# A nanobody interface with a gamma-butyrobetaine hydroxylase-like domain

The starting design is a 121-residue nanobody set against the strands and adjoining loops of a gamma-butyrobetaine hydroxylase-like N-terminal domain-containing protein from Chloroflexota. Every structure is modeled, and every verdict on binding is predicted from those models, not measured.

Target sequence: MNIPEEIKLLPDGIHILWNDGVWCSYEYRTVRFQCGCAHCVNEMTGVRVISLSEISSDIQAIDYMYIGKYAVQFLWTDLHTTGIYPFETLRKLCETQNQ

Starting design: QVQLVESGGRLVQTGGSLRLSCAASGDTFSIRESGWFRQAPGKEREFVAAIRVSGGSTYYADSVAGRFTISRDNAKNTVALQMNSLKPEDTAIYYCAAVVRTSSGLFTLYWGQGTQVTVSS

Structure prediction before any mutation:
Amino acid sequence: MNIPEEIKLLPDGIHILWNDGVWCSYEYRTVRFQCGCAHCVNEMTGVRVISLSEISSDIQAIDYMYIGKYAVQFLWTDLHTTGIYPFETLRKLCETQNQ
Amino acid sequence: QVQLVESGGRLVQTGGSLRLSCAASGDTFSIRESGWFRQAPGKEREFVAAIRVSGGSTYYADSVAGRFTISRDNAKNTVALQMNSLKPEDTAIYYCAAVVRTSSGLFTLYWGQGTQVTVSS
Repeated sequence: MNIPEEIKLLPDGIHILWNDGVWCSYEYRTVRFQCGCAHCVNEMTGVRVISLSEISSDIQAIDYMYIGKYAVQFLWTDLHTTGIYPFETLRKLCETQNQ
Repeated sequence: QVQLVESGGRLVQTGGSLRLSCAASGDTFSIRESGWFRQAPGKEREFVAAIRVSGGSTYYADSVAGRFTISRDNAKNTVALQMNSLKPEDTAIYYCAAVVRTSSGLFTLYWGQGTQVTVSS
């Protein structure tokens, strides 16, 4: 199971060092768009209800907290705090970007 | 458990400068970040700037980067926003915010009452 060893919130995005030695870089807007909470995704249909145009191009995460041993929550500059990102989701997003 | 009071908002001409201040009281040891948001008439509240208590890292919206500077005075438990090269588009109510981590590990935000900044052409 991959877990973060280090998370850095840098000017160009989120950087995660995984416990297997892999570094992943994520654009802030991409991660913010991938939020799976009930405000961002219709839980009945699975259809994303938020669009990229609703997310500021200068969106940033300025803090984070681990949720249990399985996820991270980011503090976004648009005050969206309901998004919880499982480690598996973040790792899969990184692996998808590198295809 | 955190109370925030802003001061310093006033009328100023385009190109002018203004310094806002925010005093925190209560459980100030719990604050992780302090920041400023603003709300213009008919618009949503938007991020302006933030500063992390630990390490002093600063964050700015693109619209204010290079013109505004956020700073923190730990001795006085105050956060300031230095606003230079002001534009009419900066006209808004400016709100101080503080971010606290709860015992459950969730972020909680506290807000001040706001201070009006008006930039005349």

Numbering is sequential along each chain and follows no antibody scheme. Binder R32 and R52 form salt bridges with target D63, which also lies near binder E33. In CDR3, F107 rests on the strands around target M65 and L75, while framework residues F37 and W111 meet target L79.

## CDR1 and the surface around target D63

The first design carries R32H+S34T. Binder R32 pairs with target D63 and touches M65, while S34 has no steady partner. In this variant, the binder's predicted hold on the target is far weaker. No reliable pose emerges. The shorter, mostly neutral histidine probably cannot keep the salt bridge, although the mutations are not separated.

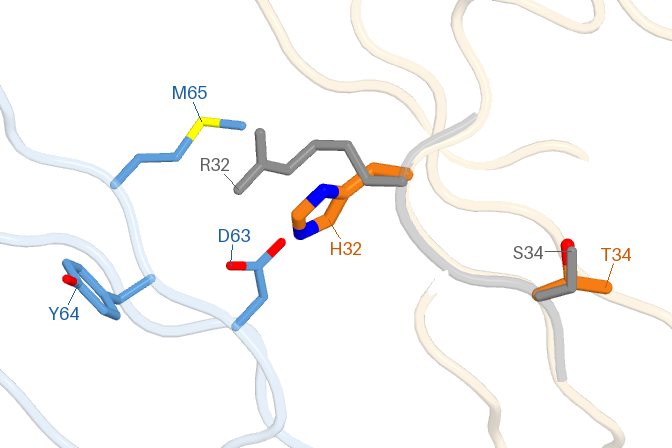
R32H+S34T is overlaid on the earlier pose near target D63, Y64 and M65, with old side chains gray, new ones orange and target residues blue. These views use one predicted model apiece and draw its polar contacts as dashes; only those that persist from model to model count as bonds in the text.

E33D+F107E changes the glutamate beside target D63 and the ring lying on target D63, Y64, M65, Q73 and L75. The prediction: a much worse binder. Its placement is uncertain, plausibly because an acid replaces a broad hydrophobic contact near an acidic target residue.

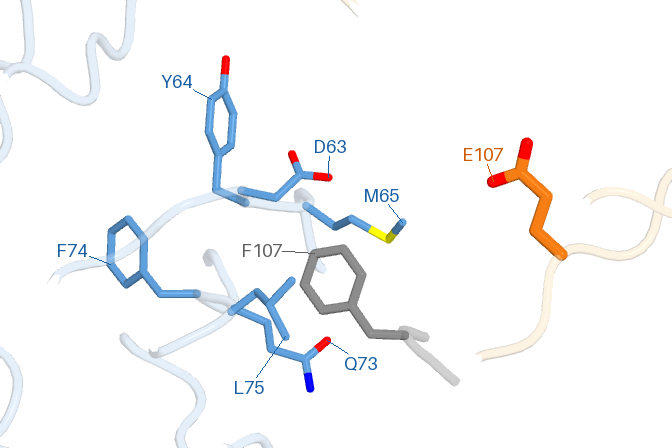
F107E is overlaid on the earlier pose near target D63, M65, Q73 and L75.

E33M+S34T replaces the same glutamate beside target D63, along with the uninvolved serine. This pair is predicted to strengthen the interaction, and it becomes the running best. The pose shifts, and M33 lies against target I62, L75, T77 and L79, while T34 only grazes L79. Binder A50 gains target L79, F47 moves from target T77 to D78, and R52 trades its salt bridge for contact with target I62. Relieving charge repulsion while covering a largely hydrophobic patch is the likely benefit, though E33M is not tested alone.

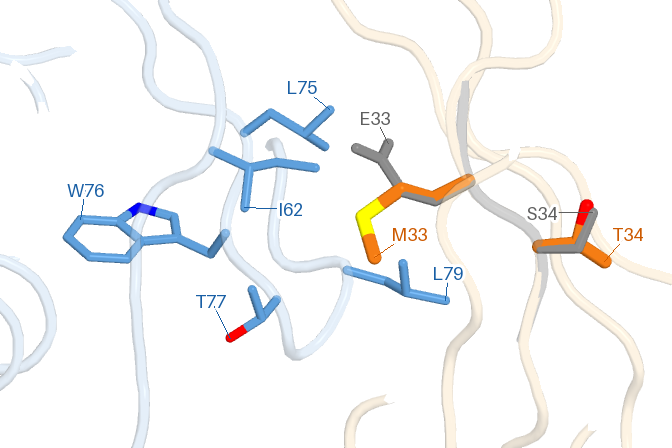
E33M+S34T is shown near target I62, L75, T77 and L79, with the old binder overlaid on the new pose.

## CDR3 near target I67 and T81

L106R alters a CDR3 leucine that rests on target I67. In this variant, the modeled hold on the target is stronger, and R106 joins M33 and T34 in the running best. Arginine keeps the I67 contact, and binder F107 loses target T81, so the contacts do not explain the gain. A positive charge may suit this target, which is acidic overall.

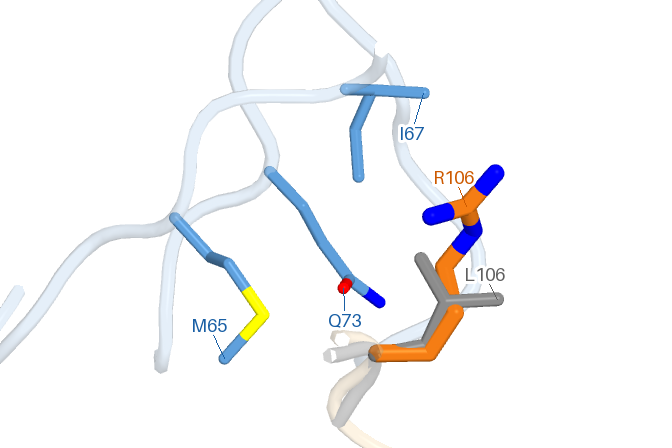
L106R is shown with target M65, I67 and Q73.

R106I replaces that arginine on target I67. The computed result: a worse binder. Isoleucine only skims target M65, I67 and Q73, suggesting that a short, beta-branched side chain reaches this surface poorly.

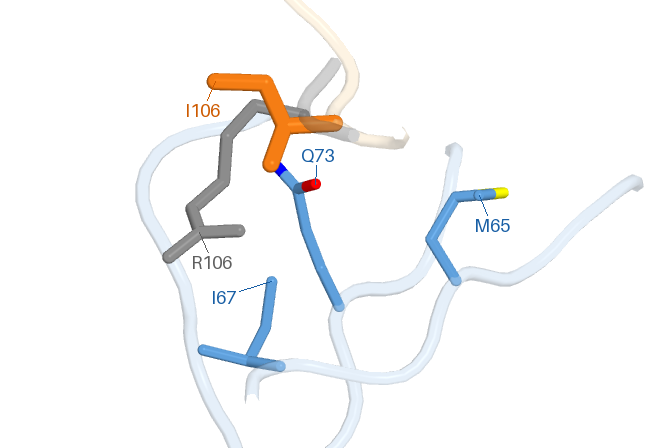
R106I is shown with target M65, I67 and Q73.

R52N+L109Y changes a CDR2 arginine lying on target I62 and a CDR3 leucine that brushes target L79 and T81. Together they are expected to weaken the interaction greatly. Y109 settles against L79 and T81 and hydrogen-bonds to both, but N52 scarcely reaches I62. Binder R106 also loses target I67, and F107 loses its backbone hydrogen bond to target Q73. These losses may outweigh the new bonds.

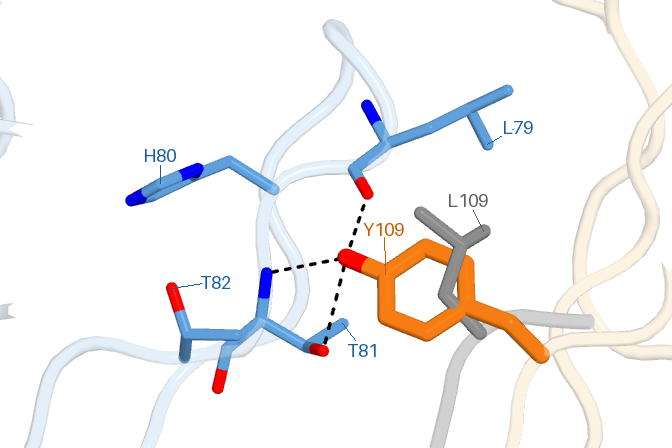
L109Y is shown with target L79, H80, T81 and T82.

Y59H+R106I alters the binder residues resting on target T77 and I67, respectively. In this variant, the predicted hold is weaker. H59 keeps the T77 contact, while I106 again makes only glancing contacts. R106I is unfavorable alone and could account for the decline.

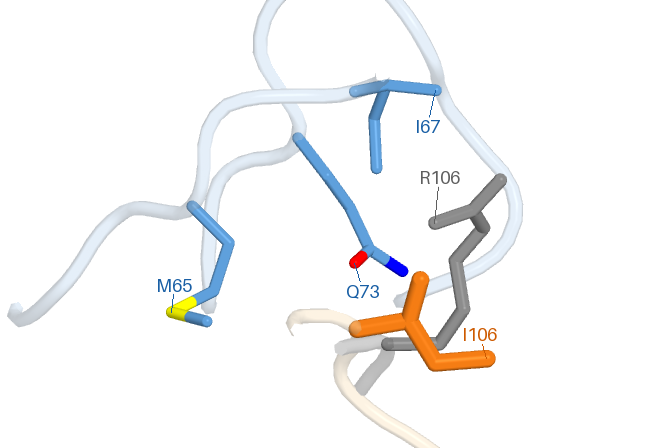
R106I appears beside target M65, I67 and Q73.

G35L+R106Y changes a CDR1 glycine at the edge of target L79 and the arginine on target I67. The prediction: a far worse binder. The model finds no dependable placement. Leucine may crowd the space that glycine leaves beside L79, but the tyrosine could also contribute.

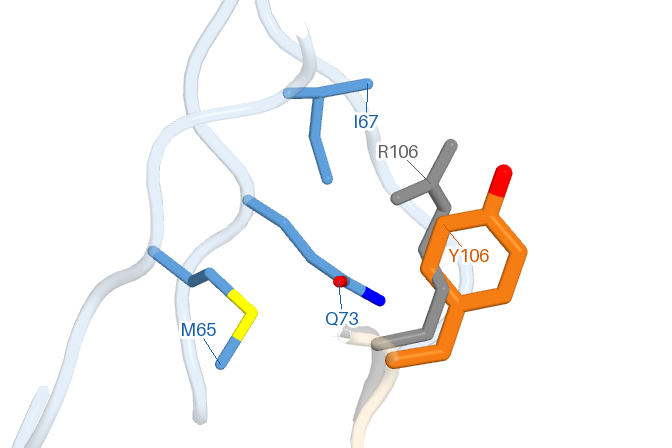
R106Y is shown with target M65, I67 and Q73.

T34R+L109Y replaces two binder residues that lightly touch target L79, with L109 also brushing target T81. The pair is predicted to weaken the interaction sharply. R34 stays peripheral, Y109 again hydrogen-bonds to L79 and T81, and binder R32 gains a salt bridge with target D63. The contacts leave the loss unexplained, and they show that added hydrogen bonds need not improve a design.

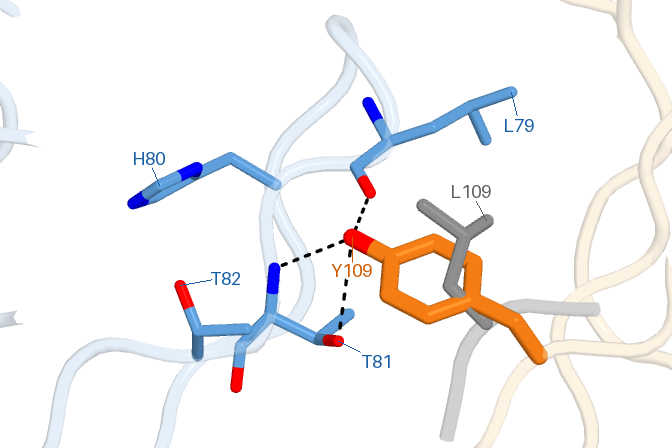
L109Y appears beside target L79, H80, T81 and T82.

## The central surface around target L75

Y59L+F107R changes the tyrosine on target T77 and the phenylalanine spanning target D63 to M65 and Q73 to L75. In this variant, the computed hold is much weaker. No convincing pose forms. Arginine probably substitutes poorly for a nonpolar ring lying across the strands, although Y59L may share responsibility.

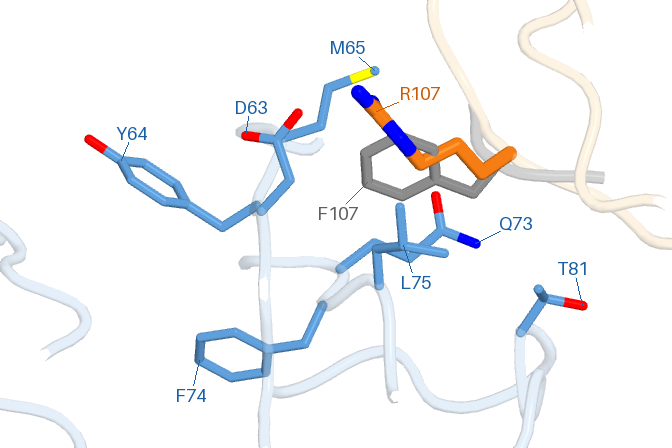
F107R is overlaid on the earlier pose near target D63, M65, Q73 and L75.

M33R+R52K replaces the methionine on target I62, L75, T77 and L79, and the arginine on I62. The expected result: a far worse binder. Its position cannot be assigned with confidence. R52K conserves charge, so placing a charge on the methionine's hydrophobic patch seems the likelier cause.

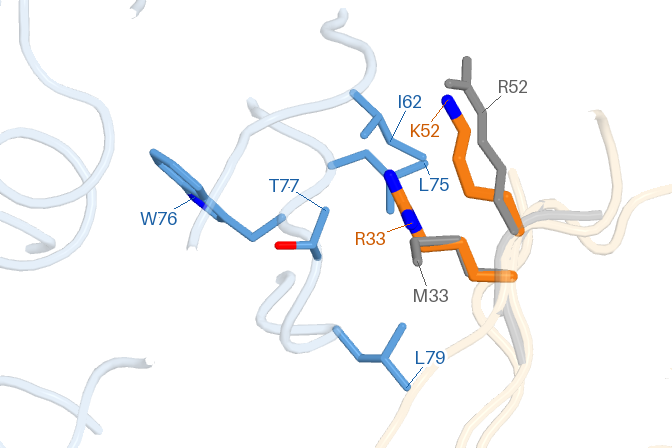
M33R+R52K is overlaid on the earlier pose near target I62, L75, T77 and L79.

Y59K+V99L alters the tyrosine on target T77 and a CDR3 valine nestled against target L75, L79 and T81. These mutations are predicted to weaken the interaction greatly. The pose is unresolved. Leucine may be too large for the valine's space, or lysine may fail to replace the ring's packing.

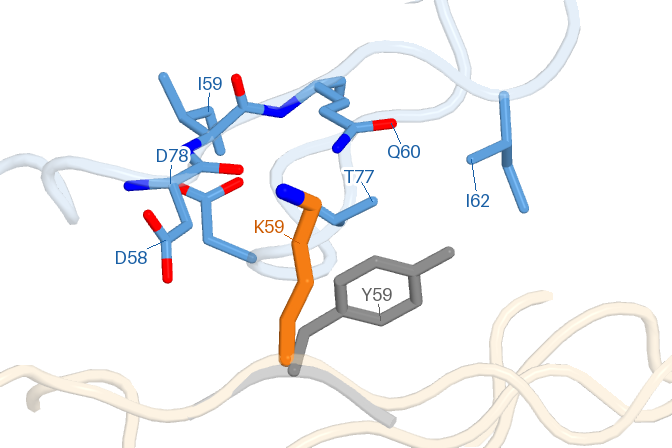
Y59K is overlaid on the earlier pose near target D58, I62, T77 and D78.

M33Q+R106L changes the methionine on the target's I62, L75, T77 and L79 patch and restores leucine opposite target I67. In this variant, the modeled hold is far weaker. L106 touches I67, but Q33 retains only L79. The reversion gives up an earlier gain, and the size of the loss suggests that polar glutamine adds a cost despite its similar length to methionine.

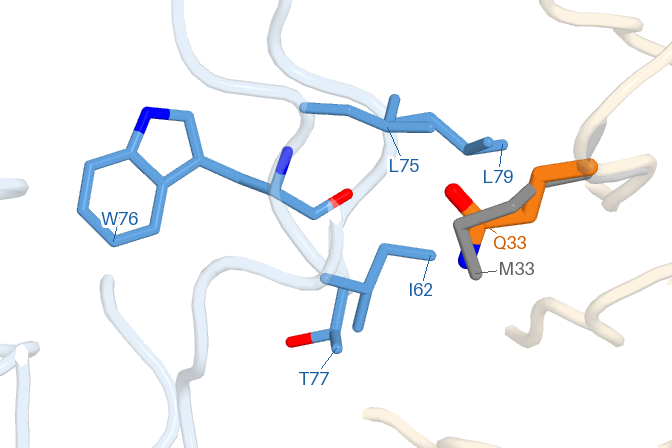
M33Q is shown with target I62, L75, T77 and L79.

F107N changes only the residue that covers the target strands and forms a backbone hydrogen bond to target Q73. The prediction: a much worse binder. No trustworthy pose remains. This mutation isolates position 107, and it suggests that a small polar amide cannot replace the ring's broad nonpolar surface.

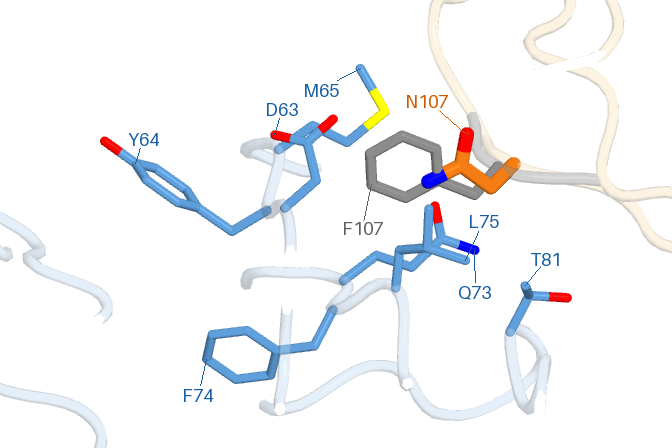
F107N is shown with target D63, Y64, M65, Q73, F74 and L75.

M33V+R106Y replaces the methionine on the patch around target L75 and the arginine on target I67. The pair is expected to weaken the interaction severely. Y106 keeps I67, while V33 holds target I62 and L79 but misses L75 and T77. Binder V99 also loses target T81. Position 33 may need reach as well as hydrophobicity, though the tyrosine's effect is not separated.

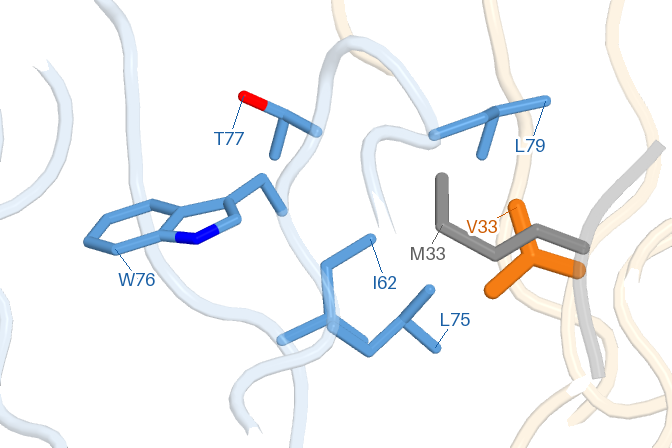
M33V is shown with target I62, L75, T77 and L79.

R32E+M33Q changes an arginine that now only grazes target L75, along with the neighboring methionine on the hydrophobic patch. In this variant, the predicted hold is much weaker. The binder finds no reliable position. Glutamate may be repelled by target D63, compounding the reduced packing seen earlier with Q33.

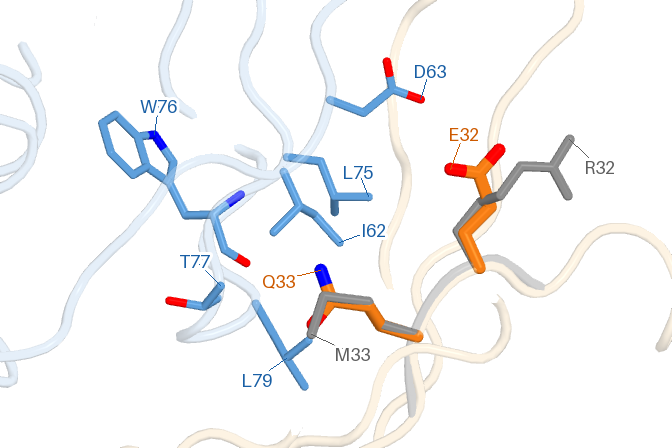
R32E+M33Q is overlaid on the earlier pose near target I62, D63, L75 and L79.

## CDR2 and the target loop from T77 to L79

A50L enlarges a CDR2 alanine that sits against target L79. The computed result: a far worse binder. The model yields no secure pose. Both side chains are nonpolar, so a lack of room beside L79 is the likely reason.

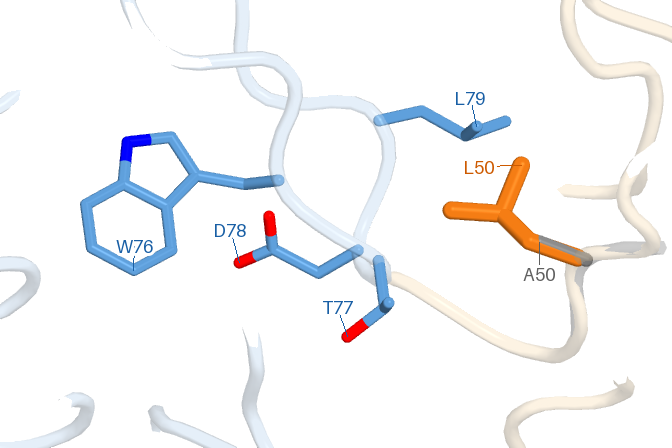
A50L is overlaid on the earlier pose near target W76, T77, D78 and L79.

Y59V+G105L changes the tyrosine on target T77 and a CDR3 glycine that skims target M65, Y66 and I67. The pair is predicted to weaken the interaction greatly. Both new residues keep the same partners, and binder R32 gains a salt bridge with target D63, so the contacts offer no clear explanation. Valine may cover less surface, or the loop may need glycine's flexibility.

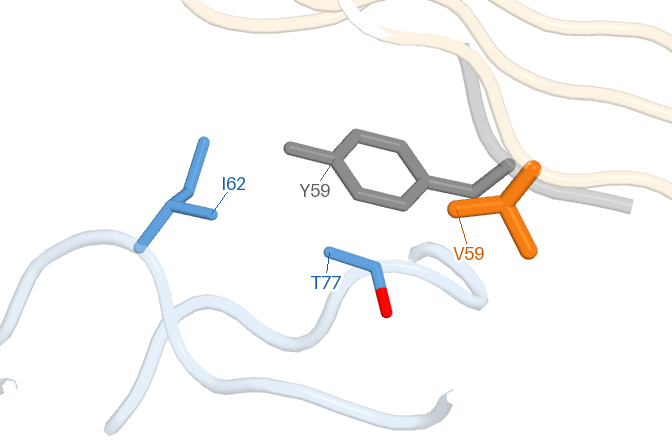
Y59V is shown with target I62 and T77.

## The interface as a whole

The best design overall is E33M+S34T+L106R. It is predicted to bind far better than the starting design, with moderate confidence in its modeled interface.

Final design: QVQLVESGGRLVQTGGSLRLSCAASGDTFSIRMTGWFRQAPGKEREFVAAIRVSGGSTYYADSVAGRFTISRDNAKNTVALQMNSLKPEDTAIYYCAAVVRTSSGRFTLYWGQGTQVTVSS

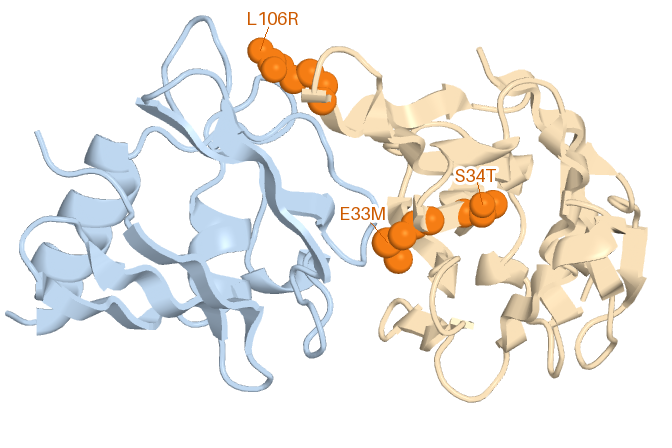
The final complex shows the target in pale blue and the binder in pale orange, with side chains changed by E33M+S34T+L106R as orange spheres.

The predictions favor a binder that covers the hydrophobic surface formed by target I62, M65, L75 and L79. Binder positions 33 and 107 carry the broadest contacts, with a long, flexible, nonpolar methionine favored at 33 and an aromatic ring at 107. Position 50 is best kept small beside target L79, and at 106 arginine fares better than leucine or isoleucine against target I67. Binder R52, Y59 and V99 supply surrounding contacts and appear worth retaining, though they are changed only in paired mutations.

The predictions disfavor a polar replacement for F107 and added bulk at 50. On the less direct evidence of paired mutations, they also disfavor charge at 107 and charged, polar or short side chains at 33. Extra hydrogen bonds or a restored salt bridge to target D63 do not by themselves signal better predicted binding, which appears to depend more on well-fitted nonpolar packing.